# Fitting a minibinder to PlcR

The target is the transcription activator PlcR from Xenorhabdus, or possibly one domain of it. The site is mostly helical, with aromatic and methionine side chains set among lysines and arginines.

Target sequence: MNPQRLIAARKARGITQQQLGEALGENQQNADFAKMRIYRYERGIVVPPYDIVCELAEILDIPECYLYIKDDLFAEQVLILYKNKELRESLLTLLTDKISKIEQYEQIFNTIKNTLSQLK

Starting binder, 94 residues: MTEEELLERAKKRAELLVKEFKKIDKNKRIVEIAIKKIEDPYGDEKRKTYAVEVKYKDKNGEDDYAYFDYDEGEDEDDEKFVKKAVKEMKELLQ

A model of the two together, with the target as the first chain:
Amino acid sequence: MNPQRLIAARKARGITQQQLGEALGENQQNADFAKMRIYRYERGIVVPPYDIVCELAEILDIPECYLYIKDDLFAEQVLILYKNKELRESLLTLLTDKISKIEQYEQIFNTIKNTLSQLK
Amino acid sequence: MTEEELLERAKKRAELLVKEFKKIDKNKRIVEIAIKKIEDPYGDEKRKTYAVEVKYKDKNGEDDYAYFDYDEGEDEDDEKFVKKAVKEMKELLQ
């Protein structure tokens, strides 16, 4: 897990270590533990288990993979796509349209090829 | 170690950190250093430990916290613990 991205995501939400730690389910009973737990994750001292990573990502409104992607530029691009549902849908629509046109051209080509074969 | 032995070790380490952190905190961003008893509900048998808590101002002037405890593994003697804590605190004060 990339601890610097956890710090950045938490600060972008404008919440404290205590607030984030208290938002993790069962750990609300001790404010000092809640703060220390987040500190340890943010310093890379402890790697949170997968279920805790999912909770953190949900609270911070980031995709889980954002915390793991090695390339900083790609991680930020993934975050942009995650937060912009209209952009994601537009890209998928564009790709689907292009694939459908390629398939249509292939069907036409095969029809012509078959017709020419029959003349021979 | 007993709970009392853990507390005495934490007190000694806190005193060492206070001395060393004063040398590096040129902008007086460290607000408070305290010993906190931490009960880990996920830890084995509700393990109790003591951490040195440092409250400091981040670059935006907001309160933030750092923790230095005995369960970090590699910090088994006080000198090594203090050197690692000073290095970490320097990064946080950047």
């Amino acid at each position: 897990m990339n601890p610097q991205r956890l710090i950045a995501a938490r600060k972008a939400r404008g919440i404290t270590q205590q607030q984030l730690g208290e938002a993790l389910g069962e750990n609300q009973q001790n404010a000092d533990f809640a703060k220390m737990r987040i500190y340890r994750y943010e310093r890379g001292i402890v790697v949170p288990p997968y279920d805790i990573v999912c909770e953190l990502a949900e609270i911070l409104d980031i995709p889980e993979c954002y915390l793991y992607i090695k390339d900083d530029l790609f991680a930020e691009q993934v975050l942009i796509l995650y937060k912009n549902k209209e952009l994601r849908e537009s890209l998928l629509t564009l790709l689907t349209d292009k694939i459908s046109k390629i398939e249509q051209y292939e069907q036409i080509f095969n029809t012509i090829k078959n017709t020419l074969s029959q003349l021979k | 170690m007993t709970e009392e032995e853990l507390l005495e070790r934490a007190k000694k380490r806190a005193e060492l950190l206070v001395k060393e952190f004063k040398k590096i905190d040129k902008n007086k961003r460290i607000v408070e250093i305290a010993i906190k008893k931490i009960e880990d509900p996920y830890g084995d048998e509700k393990r109790k430990t003591y951490a040195v808590e440092v409250k400091y101002k981040d670059k935006n002037g907001e309160d933030d916290y750092a923790y230095f405890d005995y369960d970090e593994g590699e910090d088994e003697d006080d000198e090594k613990f203090v050197k690692k804590a000073v290095k970490e605190m320097k990064e946080l004060l950047q």

Every structure and every effect on binding here comes from computation, not experiment.

At the start, the binder's first strand lays Ile38 against target Asp32, Phe33 and Met36, and its third lays Tyr67 against target Lys35, Met36 and Tyr39. Its second helix meets target Arg43. All mutations are in the binder, and each variant is compared with its parent, the best design so far.

## The sheet and the helix beside it

Under Asp40Ser, the predicted interface becomes neither stronger nor weaker. Both side chains rest on target Phe33 from the first strand, so that contact does not seem to need aspartate's charge. The parent keeps Asp40.

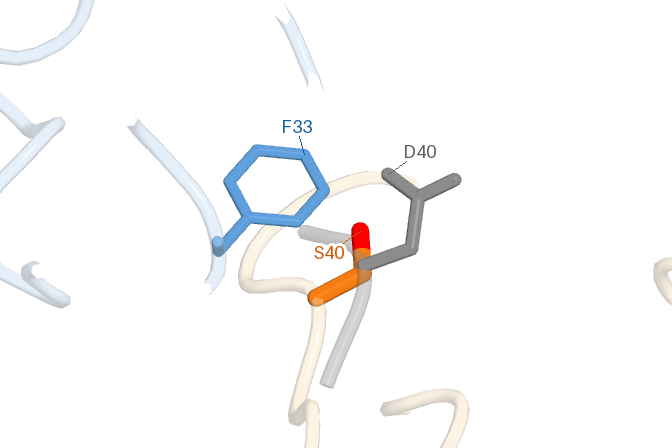
Asp40Ser beside target Phe33, with the old side chain gray, the new one orange and the target blue. In every panel, a dashed line is a polar contact in that particular model; the discussion ignores those that don't recur across predictions.

There is reason to expect that Lys37Pro, Glu53Gln and Tyr67Asp together make binding weaker. The variant cannot be placed reliably on the target. Proline may disturb the first strand, glutamine lacks the charge that pairs binder Glu53 with target Lys35, and aspartate replaces a well-packed ring. Any of these could be responsible.

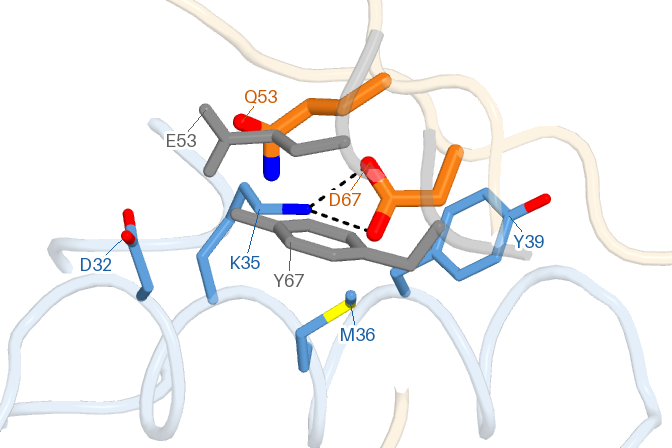
Tyr67Asp and Glu53Gln with target Asp32, Lys35, Met36 and Tyr39.

The bottom line on Leu92Lys is poorer predicted binding. Leucine, on the binder's second helix, leans against target Arg43. The variant's pose is uncertain, but a positive lysine is plausibly an unwelcome neighbor for arginine.

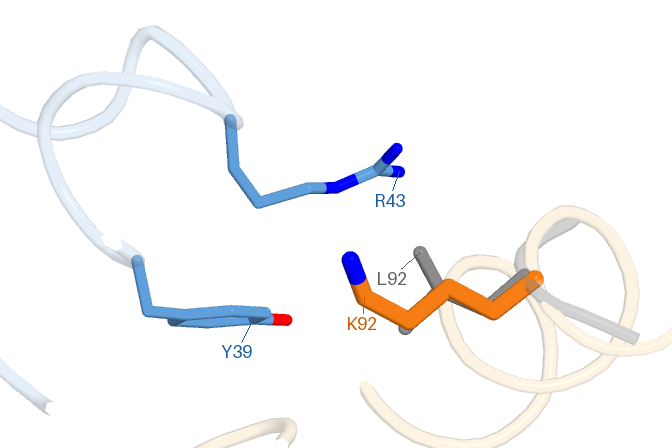
Leu92Lys, overlaid on the parent's pose, with target Tyr39 and Arg43.

With Glu39Phe, modelled binding drops. This first-strand glutamate only grazes target Asn30 and Phe33, and the variant has no dependable pose, so the contacts leave the loss unexplained.

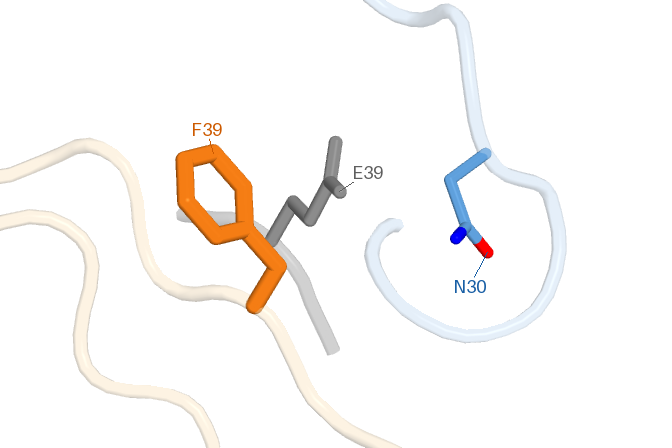
Glu39Phe beside target Asn30.

## The second and third strands

Given Glu62Met, Tyr67Phe and Asp69Glu, the variant is expected to surpass the parent in binding. All three lie on the third strand. Met62 settles against target Lys11, Gly14 and Ile15, where glutamate had no lasting contact. Phe67 keeps tyrosine's packing partners without the hydroxyl. Glu69, one carbon longer than aspartate, turns a glancing approach to target Arg40 into a salt bridge. Elsewhere, binder Tyr42 replaces Ile38 against target Phe33. No single mutation can take the credit, and all three enter the new parent.

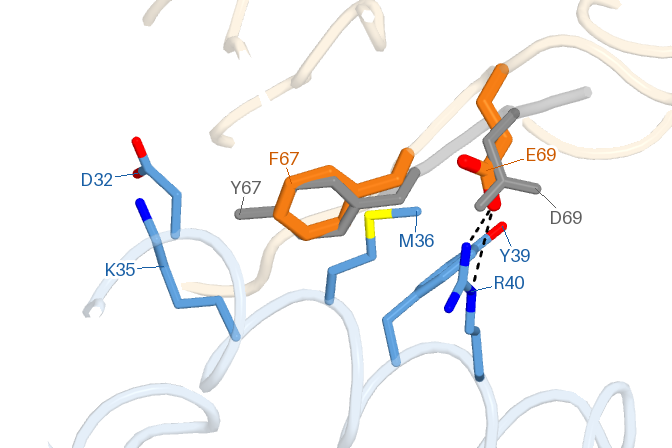
Tyr67Phe and Asp69Glu with target Asp32, Lys35, Met36, Tyr39 and Arg40.

Our model estimates that Lys36Tyr, Glu53Trp and Met62Gln greatly diminish binding. In the parent, binder Lys36 and Glu53 form salt bridges with target Asp32 and Lys35, respectively. Bulky neutral rings can supply neither, and glutamine is more polar than the methionine lying on target Ile15. With no trustworthy pose for the variant, all three remain suspects.

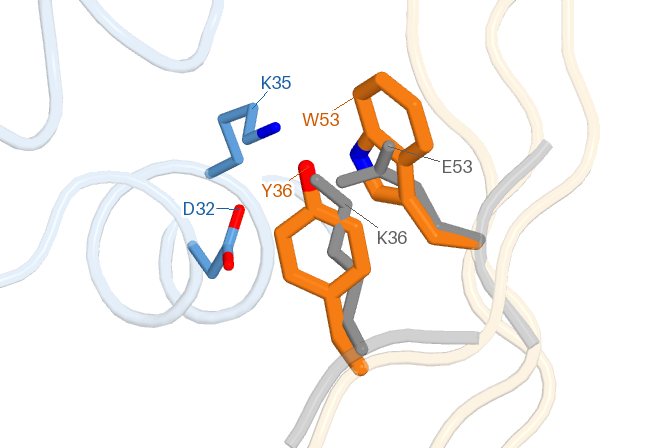
Lys36Tyr and Glu53Trp, overlaid on the parent's pose, with target Asp32 and Lys35.

Under Glu53Asn, the computed interface becomes weaker. This second-strand glutamate pairs with target Lys35 but also sits near the like charge of target Asp32. Asparagine engages neither, and binder Met62 and Leu92 slip off target Lys11 and Arg43. The salt bridge appears to be worth more than the repulsion costs.

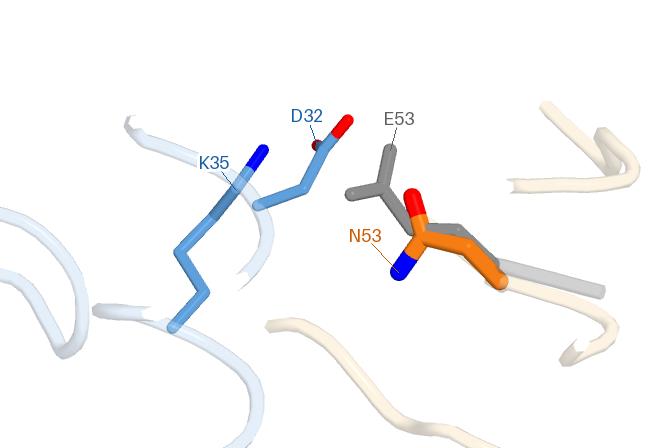
Glu53Asn with target Asp32 and Lys35.

Phe67Ile can be expected to weaken binding. Isoleucine still touches target Lys35, Met36 and Tyr39, though binder Leu92 loses target Arg43. A short, branched side chain probably covers this patch less well than a flat ring, even with the same neighbors.

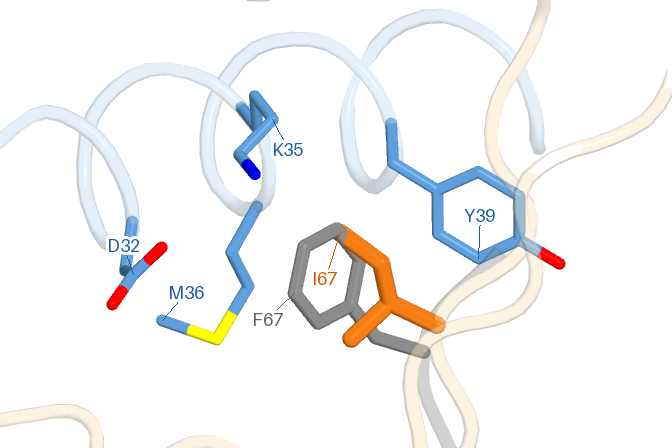
Phe67Ile with target Asp32, Lys35, Met36 and Tyr39.

For Asp64Ser, the prediction is that binding is essentially unaffected. Salt bridges from the third strand to target Arg10 and Lys11 give way to a faint touch on target Gln17. Meanwhile, binder Ile38 regains target Phe33, and binder Phe67 gains a backbone hydrogen bond to target Tyr39. Either these compensate or the bridges contribute little. Asp64 stays.

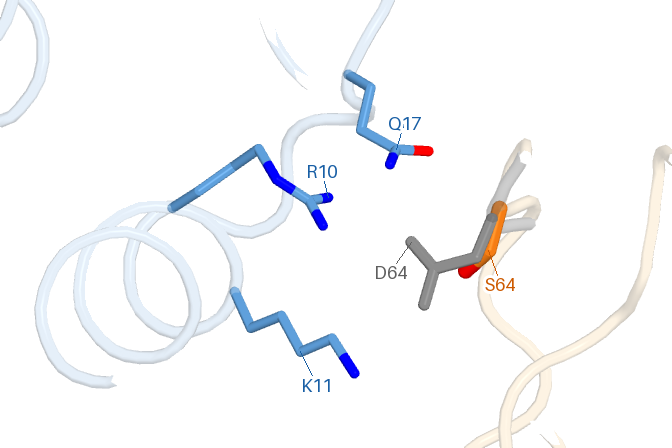
Asp64Ser with target Arg10, Lys11 and Gln17.

## Around target Phe33

Predicted binding drops with Asp40Phe, Pro41Arg and Glu53Asp. Phe40 still lies on target Phe33, but Arg41 gives up proline's contact with that ring, which also loses binder Tyr42 and gains Ile38. Asp53 preserves the bridge to target Lys35. Losing proline's packing may matter, although the three mutations cannot be separated here.

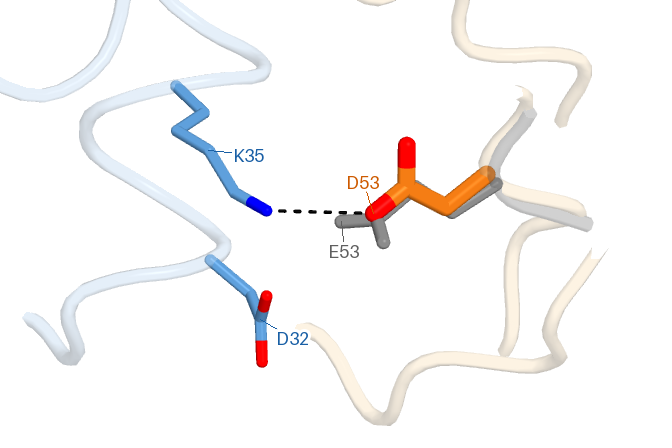
Glu53Asp with target Asp32 and Lys35.

Given Glu39Trp, the variant is expected to roughly equal the parent in binding. Tryptophan packs against target Phe33, which glutamate only brushed, while binder Ile38 loses target Asp32. The large ring brings no net benefit and is not kept.

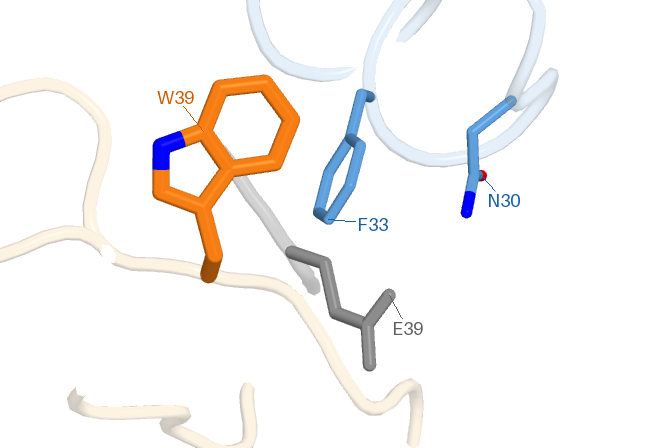
Glu39Trp with target Asn30 and Phe33.

Our model estimates that Pro41Phe leaves binding about the same. Unlike proline, phenylalanine finds no steady partner, and binder Asp40 and Tyr42 also come away from target Phe33. This packing seems dispensable in this parent, which cautions against blaming proline's loss alone for the preceding triple mutant. Pro41 stays.

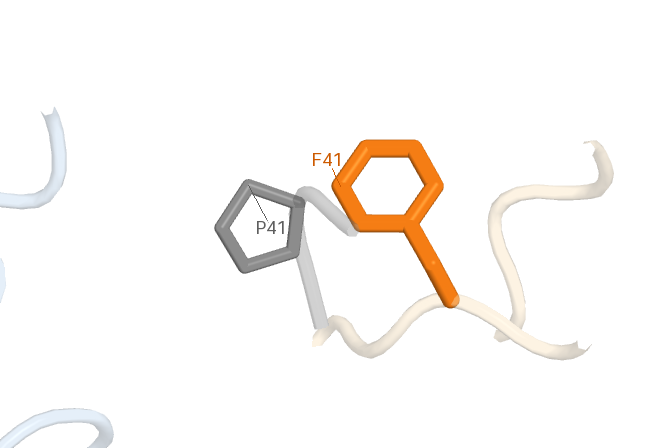
Pro41Phe, with the parent overlaid on the variant's pose and no target residue near enough to draw.

Under Asp40Glu, the predicted interface becomes stronger. Glutamate keeps the contact with target Phe33 and adds a salt bridge to target Arg40, while binder Ile38 replaces Tyr42 on Phe33. This may explain why serine made no difference earlier: aspartate's charge probably falls short of the arginine, and an extra carbon brings it within reach. This variant becomes the parent.

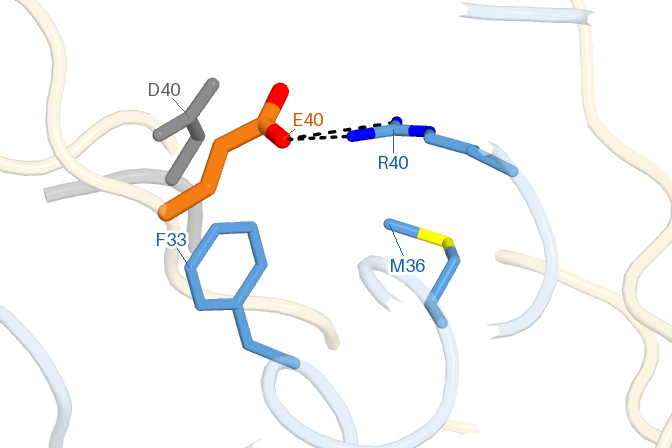
Asp40Glu with target Phe33, Met36 and Arg40.

## Around target Met36

There is reason to expect that Phe67Asn makes binding much weaker. A small polar amide replaces the ring spanning target Lys35, Met36 and Tyr39, and no convincing pose emerges. The loss of a broad nonpolar surface is the likely cause.

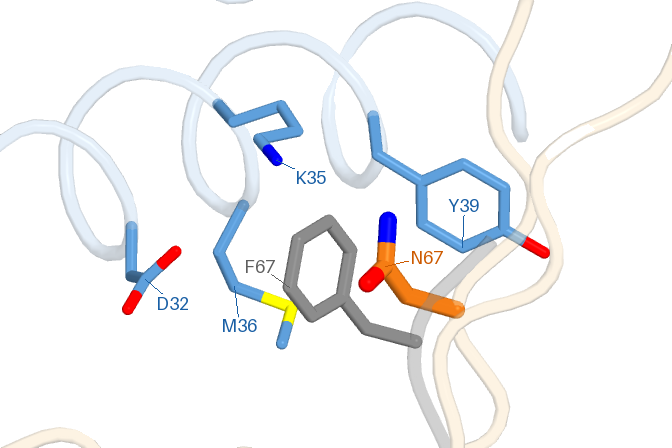
Phe67Asn with target Asp32, Lys35, Met36 and Tyr39.

The bottom line on Ile38Met, Glu72Arg and Ala85Gly is poorer computed binding. Met38 holds target Asp32 and Met36 but loses Phe33, as do binder Glu40 and Pro41. Loop position 72 and helix position 85 have no steady target contact in either parent or variant, though a charge reversal or a helix-loosening glycine could act indirectly.

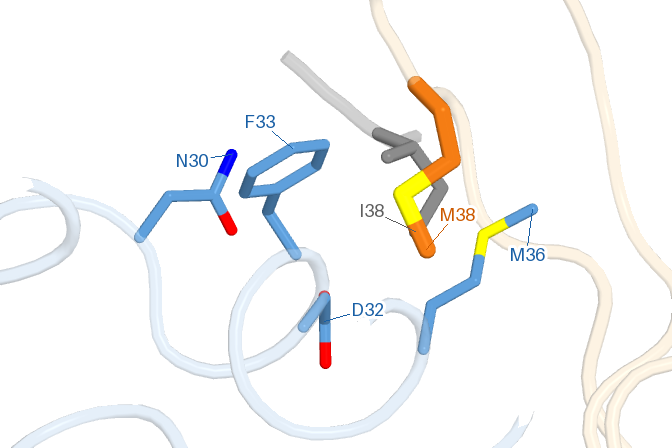
Ile38Met with target Asn30, Asp32, Phe33 and Met36.

With Phe67Leu, modelled binding drops sharply. The ring against target Lys35, Met36 and Tyr39 is gone, and the binder's placement becomes uncertain. Since leucine and isoleucine are both hydrophobic and both fall short, the patch seems to favor an aromatic shape.

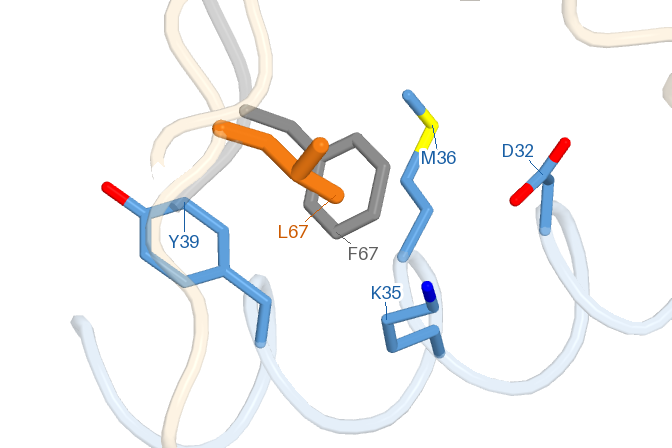
Phe67Leu with target Asp32, Lys35, Met36 and Tyr39.

## The second helix and the sheet's face

Given Phe81Ala, the variant is expected to bind better than the parent. Neither residue at this second-helix position steadily touches the target. Elsewhere, binder Glu39 gains a backbone hydrogen bond to target Asn30 and binder Thr49 meets target Met36, while binder Glu88 stops packing against target Arg43. Removing bulk may let the sheet settle differently, but the contacts do not show how. Ala81 is carried forward.

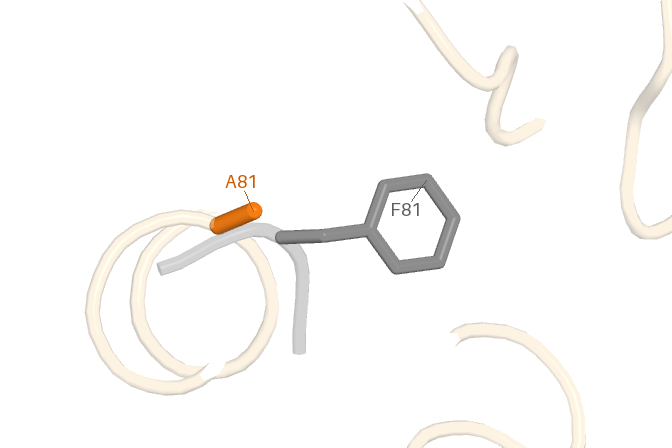
Phe81Ala, with no target residue near enough to draw.

Our model estimates that Asp64Glu makes no real difference to binding. Aspartate bridges to target Arg10 and Lys11, whereas glutamate keeps only Arg10 and approaches the like charge of target Glu42. As with serine, the position looks tolerant, and the parent is unchanged.

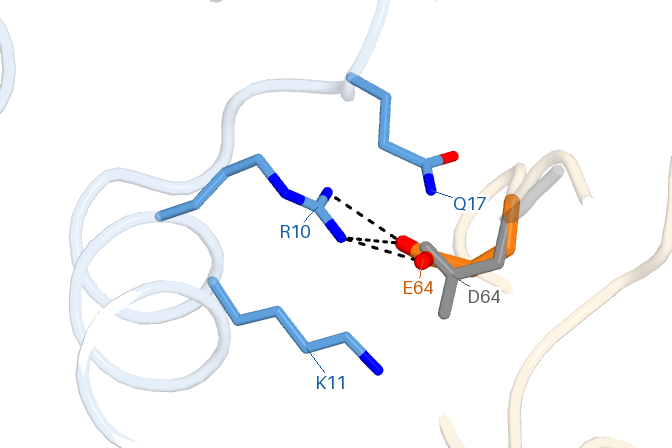
Asp64Glu with target Arg10, Lys11 and Gln17.

Under Ile38Met alone, the predicted interface becomes much weaker. Methionine again keeps target Asp32 and Met36 but loses Phe33. Binder Pro41 also leaves that ring, and the new contacts of binder Glu39 and Thr49 disappear. Isoleucine's branching suits a strand, and it may seat this part of the sheet in a way flexible methionine cannot.

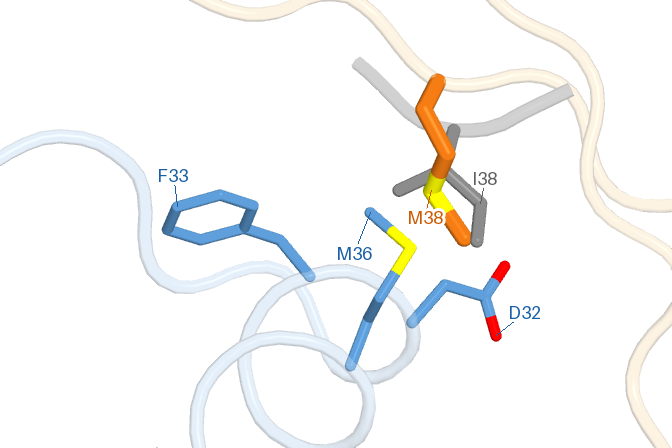
Ile38Met with target Asp32, Phe33 and Met36.

## The whole interface

The best design is the Phe81Ala variant, which also carries Asp40Glu, Glu62Met, Tyr67Phe and Asp69Glu. It is predicted to bind far better than the start, with a confidently modelled interface.

Final sequence: MTEEELLERAKKRAELLVKEFKKIDKNKRIVEIAIKKIEEPYGDEKRKTYAVEVKYKDKNGMDDYAFFEYDEGEDEDDEKAVKKAVKEMKELLQ

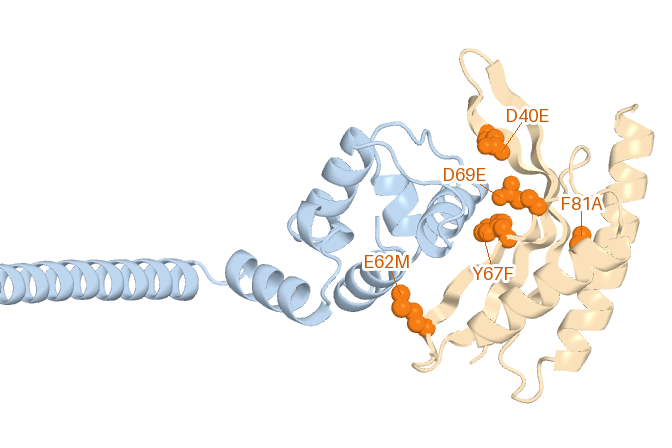
The final complex, with the target pale blue, the binder pale orange and side chains that differ from the start as orange spheres.

The predictions favor a closely fitted nonpolar center: an aromatic ring at binder position 67, against target Lys35, Met36 and Tyr39, and isoleucine at 38, against target Asp32, Phe33 and Met36.

Around it, they favor acids that reach the target's positive charges, with binder Glu40 meeting target Arg40 and binder Glu53 meeting target Lys35. Binder Glu69 and Met62 add a salt bridge and packing, though their benefit is seen only jointly with Phe67. Leucine is preferred to lysine at binder position 92, and alanine to phenylalanine at 81. Binder position 64 is forgiving, so not every salt bridge matters equally.

The predictions argue against replacing the ring at 67 with an aliphatic or small polar side chain, putting methionine at 38, removing the charge at 53, or placing a positive charge beside target Arg43. Extra aromatic bulk at binder positions 39 or 41 brings no predicted gain.